Scientist: How does a nanobody grip a site where greasy helical side chains lie beside loops with exposed polar backbone? The target is a type I restriction enzyme R protein N-terminal domain-containing protein from Gammaproteobacteria.

The target sequence is: MAFSDYRKYTASELKKIFRVTIKNNEDLFSSFIPSGNDYAELQTSVIKMSSRLRLSKFDNEATRGNLLVARILWTASEVYNLGVFFEPLVNFQEQPPIILPHQLNGAYDGALSLDEIDLVSPIISIVEVKRSNLAEGLGQCLAEMYATLHIFQQEKVYGIITDGEVWEFLLLQDAVLSVDARNYYIKSVADIVDRIGYIAMLFTT

The starting nanobody, numbered sequentially along its chain, is: QVQLVESGGALVQPGGSLRLSCAASGFTLSGKLMRWYRQAPGKEREWVAGMIGKGGYTSYEDSVKGRFTISRDDARNTVYLQMNSLKPEDTAVYYCNVRRGGDYWGQGTQVTVSS

Co-folded model of the target and the binder:
């Protein structure tokens, strides 16, 4: 039993399971300012790939993860000197402070750390890749964010739920899961990459 | 060999300005997490400002926001702290820090704000 077992729960059930408040109309980026970096090569590449995927029998989570999500995360890691980790195995072996219906173990789809080489604190964000229904990612993403706070002894962590084209940002802090009011789209990769950079800066004190 | 060398600390009147420099050798600053800290006599070292990424996202401690600006010159491999509207409470030894697999520190430069 794993992080994926949390997919089946509604937002109301997740509040009770993890003892959190969920706020879904937050402005997580109210102080955001664009970097001014040039992302023209990435922009062209992801638009071209997205167009091809619409015609493919292999347009699935793994393909989107490898061809769209990974390209964007790698660019962010290069620009901001972040560690990017795909499918890292994570196992919370200690007893969590609350009783949970499933174990907190499995592979994240992605994780970002300020450490370029090792999956160590601070983990700035976890990444959950979905094919079509991003809402189905909430339970698994929350479980992964919760585990990250305890395994890495952090007070906050961001989360990203994406199908490669649409990107949603979340924050878990102080028993509050905050979901950003806006979605971000690959029509402007700068909006995505620079928000990852903004998040990274929030962990740099 | 990795080295950070701060300079530009001086005695200055309240309301004055200074620019601190931190020259790096043995590695490239661009993209790295770069920070300024300060330590006043009898106090713990405190974070002042930070910059990350090639485009340079910046963050500042509340008491210096709007007065201090962190910046970088990639050609000179140097990070700066522009300090404006200086106050006596800004008196401290200022340290440059770069994170590059681990933390690297300079030896510090003294800033004194006094009438």

Colleague: Every structure and outcome here is a prediction from modeled complexes, not a measurement. Initially, binder Y57 in CDR2 lies against target Y80, G197, Y198 and M201 and hydrogen bonds to the backbone of target I33 and D194. Binder I52 and S59 also meet target M201, while binder K54 pairs backbone to backbone with target V79. At the end of the target chain, T204 meets binder L33 and I52, and T205 meets binder Y37 and W47.

Scientist: Could G53D give the binder a tighter hold on the target?

Colleague: No, the predicted hold is looser, so the starting design remains the incumbent, our best so far. This CDR2 glycine only grazes target V79 and Y80, and the aspartate variant has no reliable pose. A charged side chain may be hard to accommodate beside those largely nonpolar residues.

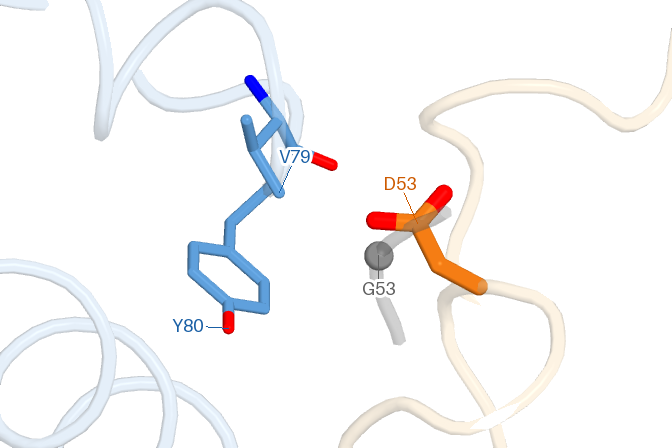
G53D laid onto the earlier design's pose near target V79 and Y80, with the old residue gray, the new one orange and target residues blue. Each close-up shows one of several predicted models, with close polar atoms joined by dashes; the text goes by what most predictions agree on, which may be fewer bonds.

Scientist: Do R35L and I52P together make a better or a worse binder?

Colleague: A worse binder, by prediction, and the incumbent stays. Binder R35 in CDR1 lightly brushes target T204 and T205, whereas I52 rests against target M201 and T204. The variant cannot be placed with confidence. Proline may distort CDR2 and give up that packing, but this trial does not separate the mutations.

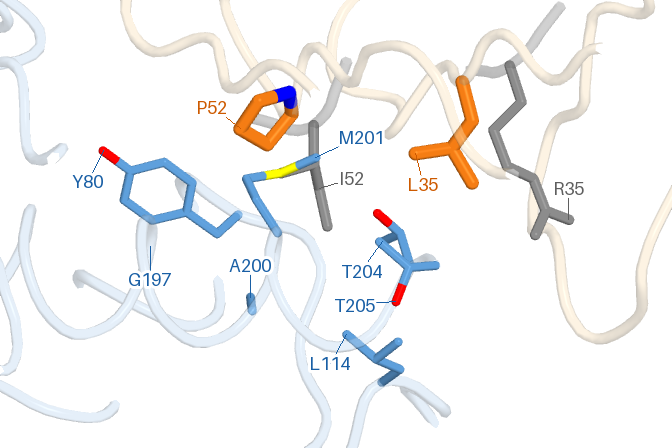
I52P and R35L, with target residues including Y80, M201, T204 and T205.

Scientist: What are T58N and S59N likely to do to binding?

Colleague: They are predicted to enhance it, and both enter the incumbent. In CDR2, position 58 still skims target M201 and position 59 still packs against it. The new contact is nearby, a hydrogen bond from binder Y57 to the backbone of target S35. The asparagines may adjust how the loop sits, though neither can take the credit alone.

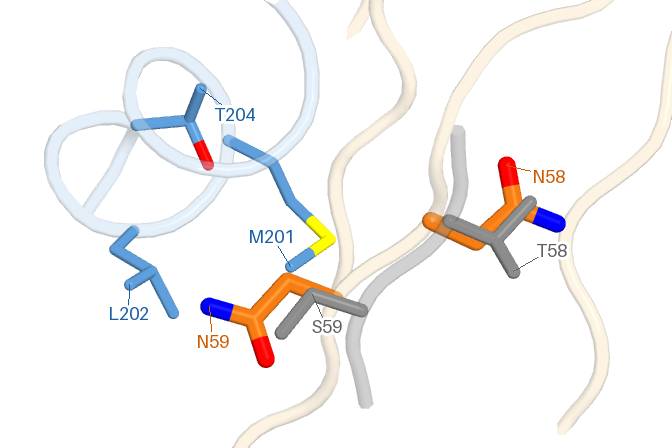
S59N and T58N beside target M201, L202 and T204.

Scientist: Evaluate the effect of I52L on affinity for the target.

Colleague: Predicted affinity decreases sharply, so isoleucine stays. In the incumbent, binder I52 sits against target Y80 and M201; with leucine, no dependable pose emerges. The two are equal in size and similarly greasy but branch at different carbons, which suggests that shape matters here.

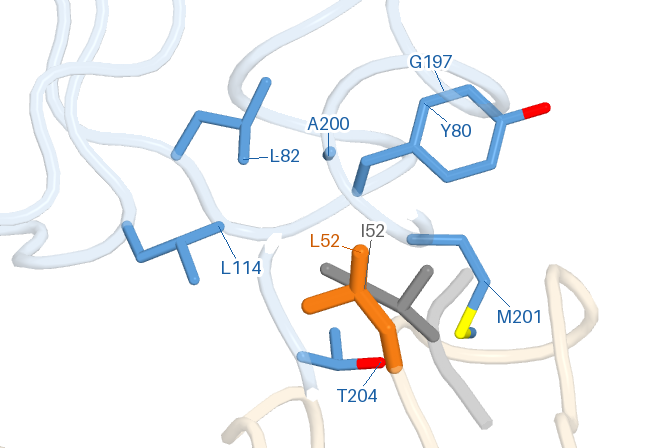
I52L among target residues including Y80, M201 and T204.

Scientist: Could Y57M with N58T tighten the hold?

Colleague: No, the modeled hold is looser, and neither is kept. Methionine at binder 57 still contacts target Y80, D194, G197, Y198 and M201, but loses the packing against target S35 and the hydrogen bonds to the backbone of I33, S35 and D194. Binder 58, threonine again, remains at the fringe of target M201. A flexible chain may cover this surface less well than a ring, although the reversion could also contribute.

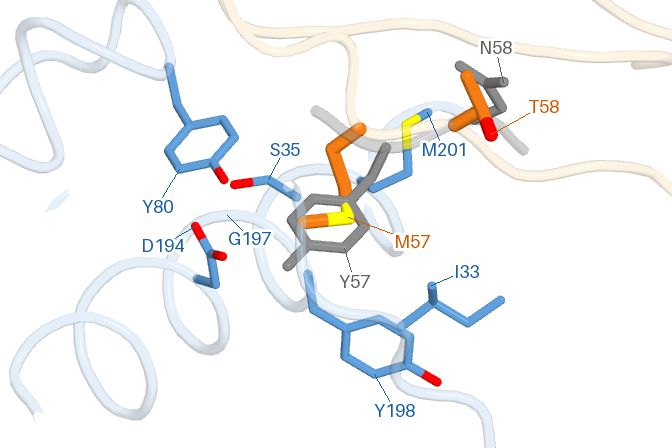
Y57M and N58T, with target residues including I33, S35, Y80, D194 and M201.

Scientist: Would you assess whether G53A plus G56A makes this a better or a worse binder?

Colleague: A far worse binder in the predictions, so both CDR2 glycines remain. Binder G53 scarcely meets target V79 and Y80, binder G56 scarcely meets that same Y80, and the alanine variant has no trustworthy placement. Glycine allows backbone angles that alanine resists, so the turn may need it at one or both positions. That would also fit G53D.

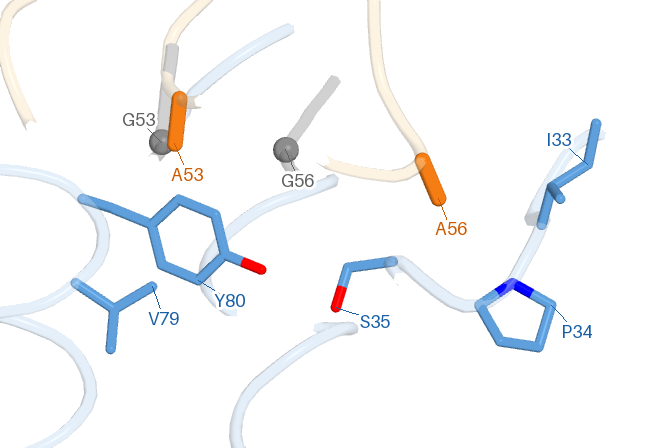
G53A and G56A laid onto the earlier design's pose, near target I33, P34, S35, V79 and Y80.

Scientist: What's G50S likely to do to binding?

Colleague: Likely enhance it, according to the prediction, and S50 joins the incumbent. Glycine at this CDR2 position has no steady target contact. Serine packs against target T204 and hydrogen bonds to both its backbone and its side chain. Binder I52 also gains contact with that threonine, and binder N59 gains a hydrogen bond to the backbone of target M201. A small hydroxyl side chain seems to reach polar partners that glycine cannot.

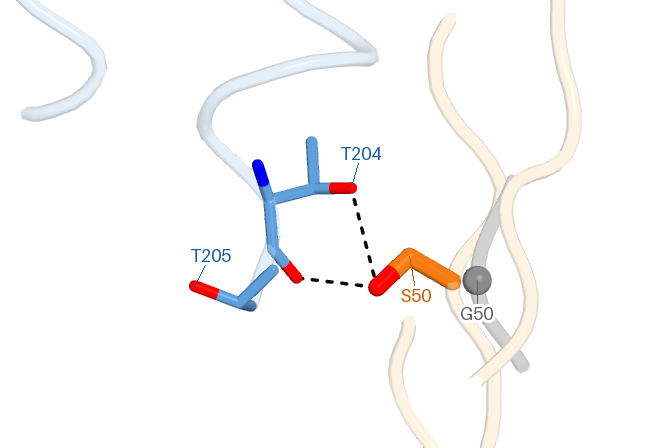
G50S beside target T204 and T205.

Scientist: How would you evaluate the effect of Y57T on affinity?

Colleague: Computed affinity decreases greatly, and the incumbent keeps its tyrosine. Binder Y57 spans target S35, Y80, G197, Y198 and M201 while bonding to nearby backbone. The threonine variant finds no convincing pose. It has a hydroxyl too, but is probably too short to bridge the target's helices and loop.

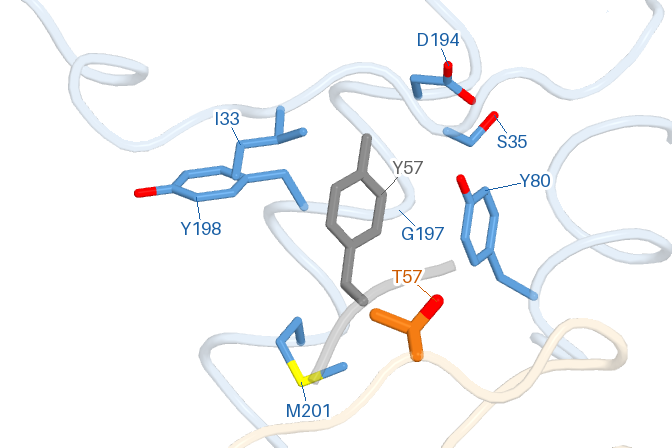
Y57T, with target residues including I33, S35, Y80, Y198 and M201.

Scientist: Could G31M and N59Y give the binder a firmer hold?

Colleague: No, a much looser hold is predicted, and both are dropped. Binder G31 in CDR1 only brushes target V79, Y80 and N81, while binder N59 lies against target M201 and bonds to its backbone. The variant's pose is uncertain. A bulky tyrosine might forfeit that bond and crowd the end of the helix, but the methionine could equally be responsible.

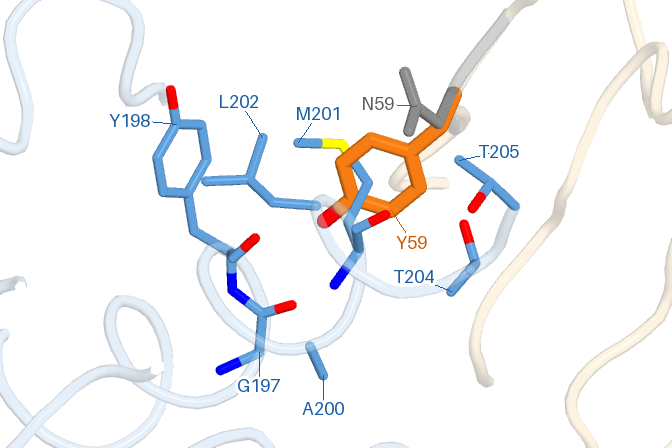
N59Y laid onto the earlier design's pose, near target residues including Y198, M201, L202 and T204.

Scientist: Does Y57F turn this into a better or a worse binder?

Colleague: Neither; it is predicted to stay comparable, and the incumbent is unchanged. Phenylalanine loses the hydrogen bonds to the backbone of target I33, S35 and D194, along with the S35 packing. It still covers target Y80, G197, Y198 and M201, and adds packing against F32 and D194. Taken with the threonine and methionine trials, this suggests that the aromatic ring matters more than its hydroxyl.

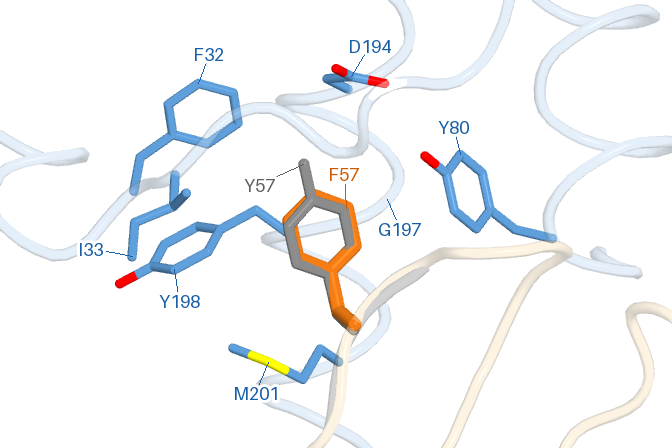
Y57F among target residues including F32, Y80, D194, Y198 and M201.

Scientist: What is I52F likely to do to binding?

Colleague: It is expected to diminish it greatly, so I52 stays. Phenylalanine retains isoleucine's contacts with target Y80, M201 and T204 and also reaches A200. Target N81 gains a backbone hydrogen bond involving binder G31 but loses its packing with binder K32. These contacts do not explain so large a drop. As with leucine, a mismatch in shape is plausible.

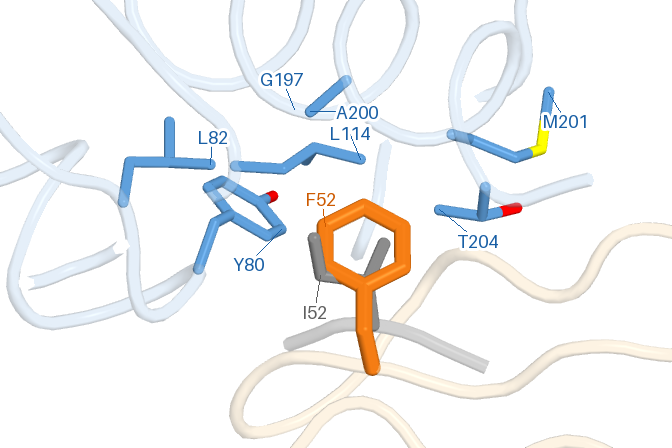
I52F, with target residues including Y80, A200, M201 and T204.

Scientist: Evaluate the effect of G31T with M34A on affinity.

Colleague: Predicted affinity increases, and both CDR1 mutations pass into the incumbent. Where glycine hardly touches, binder T31 packs against target N81 and hydrogen bonds to it, a natural pairing of hydroxyl and amide. Binder K54 gains packing with target V79. In exchange, binder K32 stops packing against target N81, binder I52 against target M201, and binder Y57 loses its bond to target D194. Binder 34 has no steady target contact before or after, but could act through the fold, so the gain belongs to the pair.

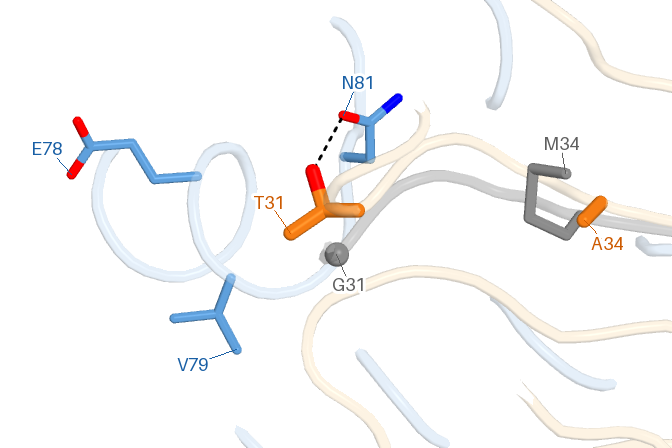
G31T and M34A, with target E78, V79 and N81.

Scientist: Could N59P and R99M give a tighter hold?

Colleague: No, the computed hold is far looser, and the incumbent stands. Proline at binder 59 still touches target M201 but cannot donate a hydrogen bond to its backbone. In CDR3, methionine trades the salt bridge between binder R99 and target D115 for packing against target L114. Binder R35 also loses a bond to the backbone of target T205. Binder G102 gains a backbone bond to target D115, and binder Y57 swaps packing for a hydrogen bond at target D194. Those gains apparently fail to offset the lost polar contacts, though either mutation could dominate.

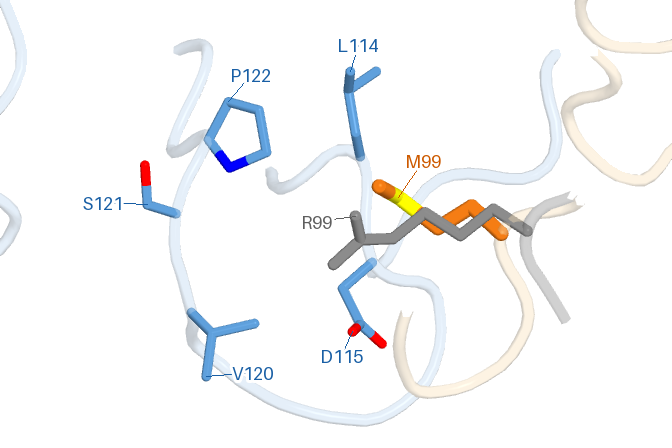
R99M near target L114, D115, V120, S121 and P122.

Scientist: Does L33Y make for a better or a worse binder?

Colleague: A far worse one, as modeled, so leucine stays in CDR1. Tyrosine keeps leucine's contact with target T204 and extends to target L114. Binder I52 gains packing with target A200 and M201, and binder Y57 regains its bond to target D194. However, binder T31 loses its bond and packing with target N81, and binder K54 its packing with target V79. The larger ring may tilt the binder away from that side of the site.

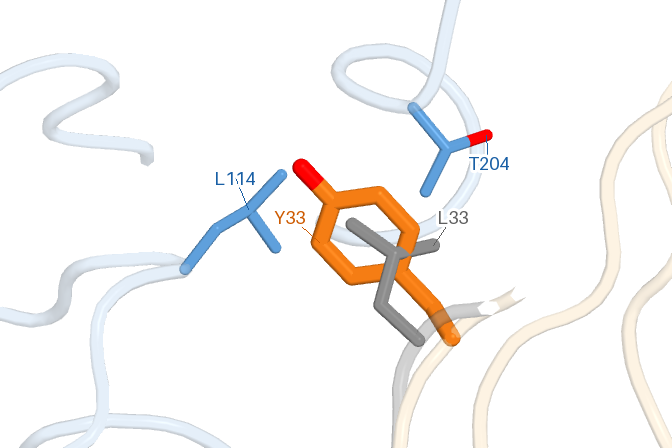
L33Y beside target L114 and T204.

Scientist: What's N58K likely to do to binding?

Colleague: Likely nothing, the predictions say, and N58 is retained. Either side chain only skims target M201. Binder I52 regains packing there, and binder K54 gains a backbone bond to target N37 while losing its packing with target V79. Binder T31 loses packing with target N81, and binder R35 its bond to target T205. Position 58 seems peripheral enough to tolerate lysine.

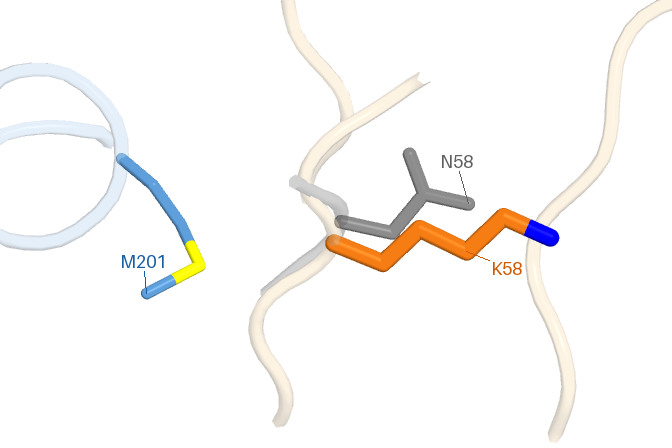
N58K beside target M201.

Scientist: Which design comes out best overall?

Colleague: The one carrying G31T, M34A, G50S, T58N and S59N. It is predicted to bind far better than the start, with a confidently modeled interface.

Its sequence is: QVQLVESGGALVQPGGSLRLSCAASGFTLSTKLARWYRQAPGKEREWVASMIGKGGYNNYEDSVKGRFTISRDDARNTVYLQMNSLKPEDTAVYYCNVRRGGDYWGQGTQVTVSS

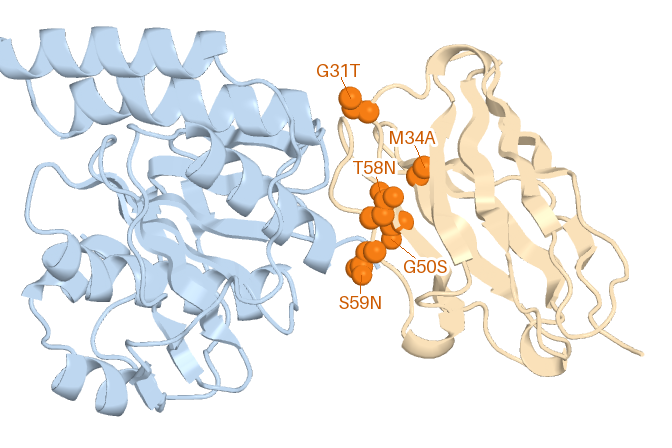
The whole final complex, with the target pale blue, the binder pale orange and side chains that differ from the start as orange spheres.

Scientist: So what does this target want from a binder?

Colleague: The predictions favor a closely fitted nonpolar center in CDR2: an aromatic ring at binder 57 across target Y80, G197, Y198 and M201, and isoleucine at binder 52 against target Y80 and T204. Around it they favor compact polar side chains, most clearly binder S50 bonding to target T204. Binder T31 at target N81 and binder N59 at the backbone of target M201 fit that pattern, though their support comes from paired mutations, as does the case for keeping binder R99 opposite target D115.

They disfavor reshaping binder 52, shrinking 57 to threonine, enlarging L33 to tyrosine, and replacing G53 with aspartate or both G53 and G56 with alanine. Extra contact from a bulkier residue is not enough here to improve predicted binding.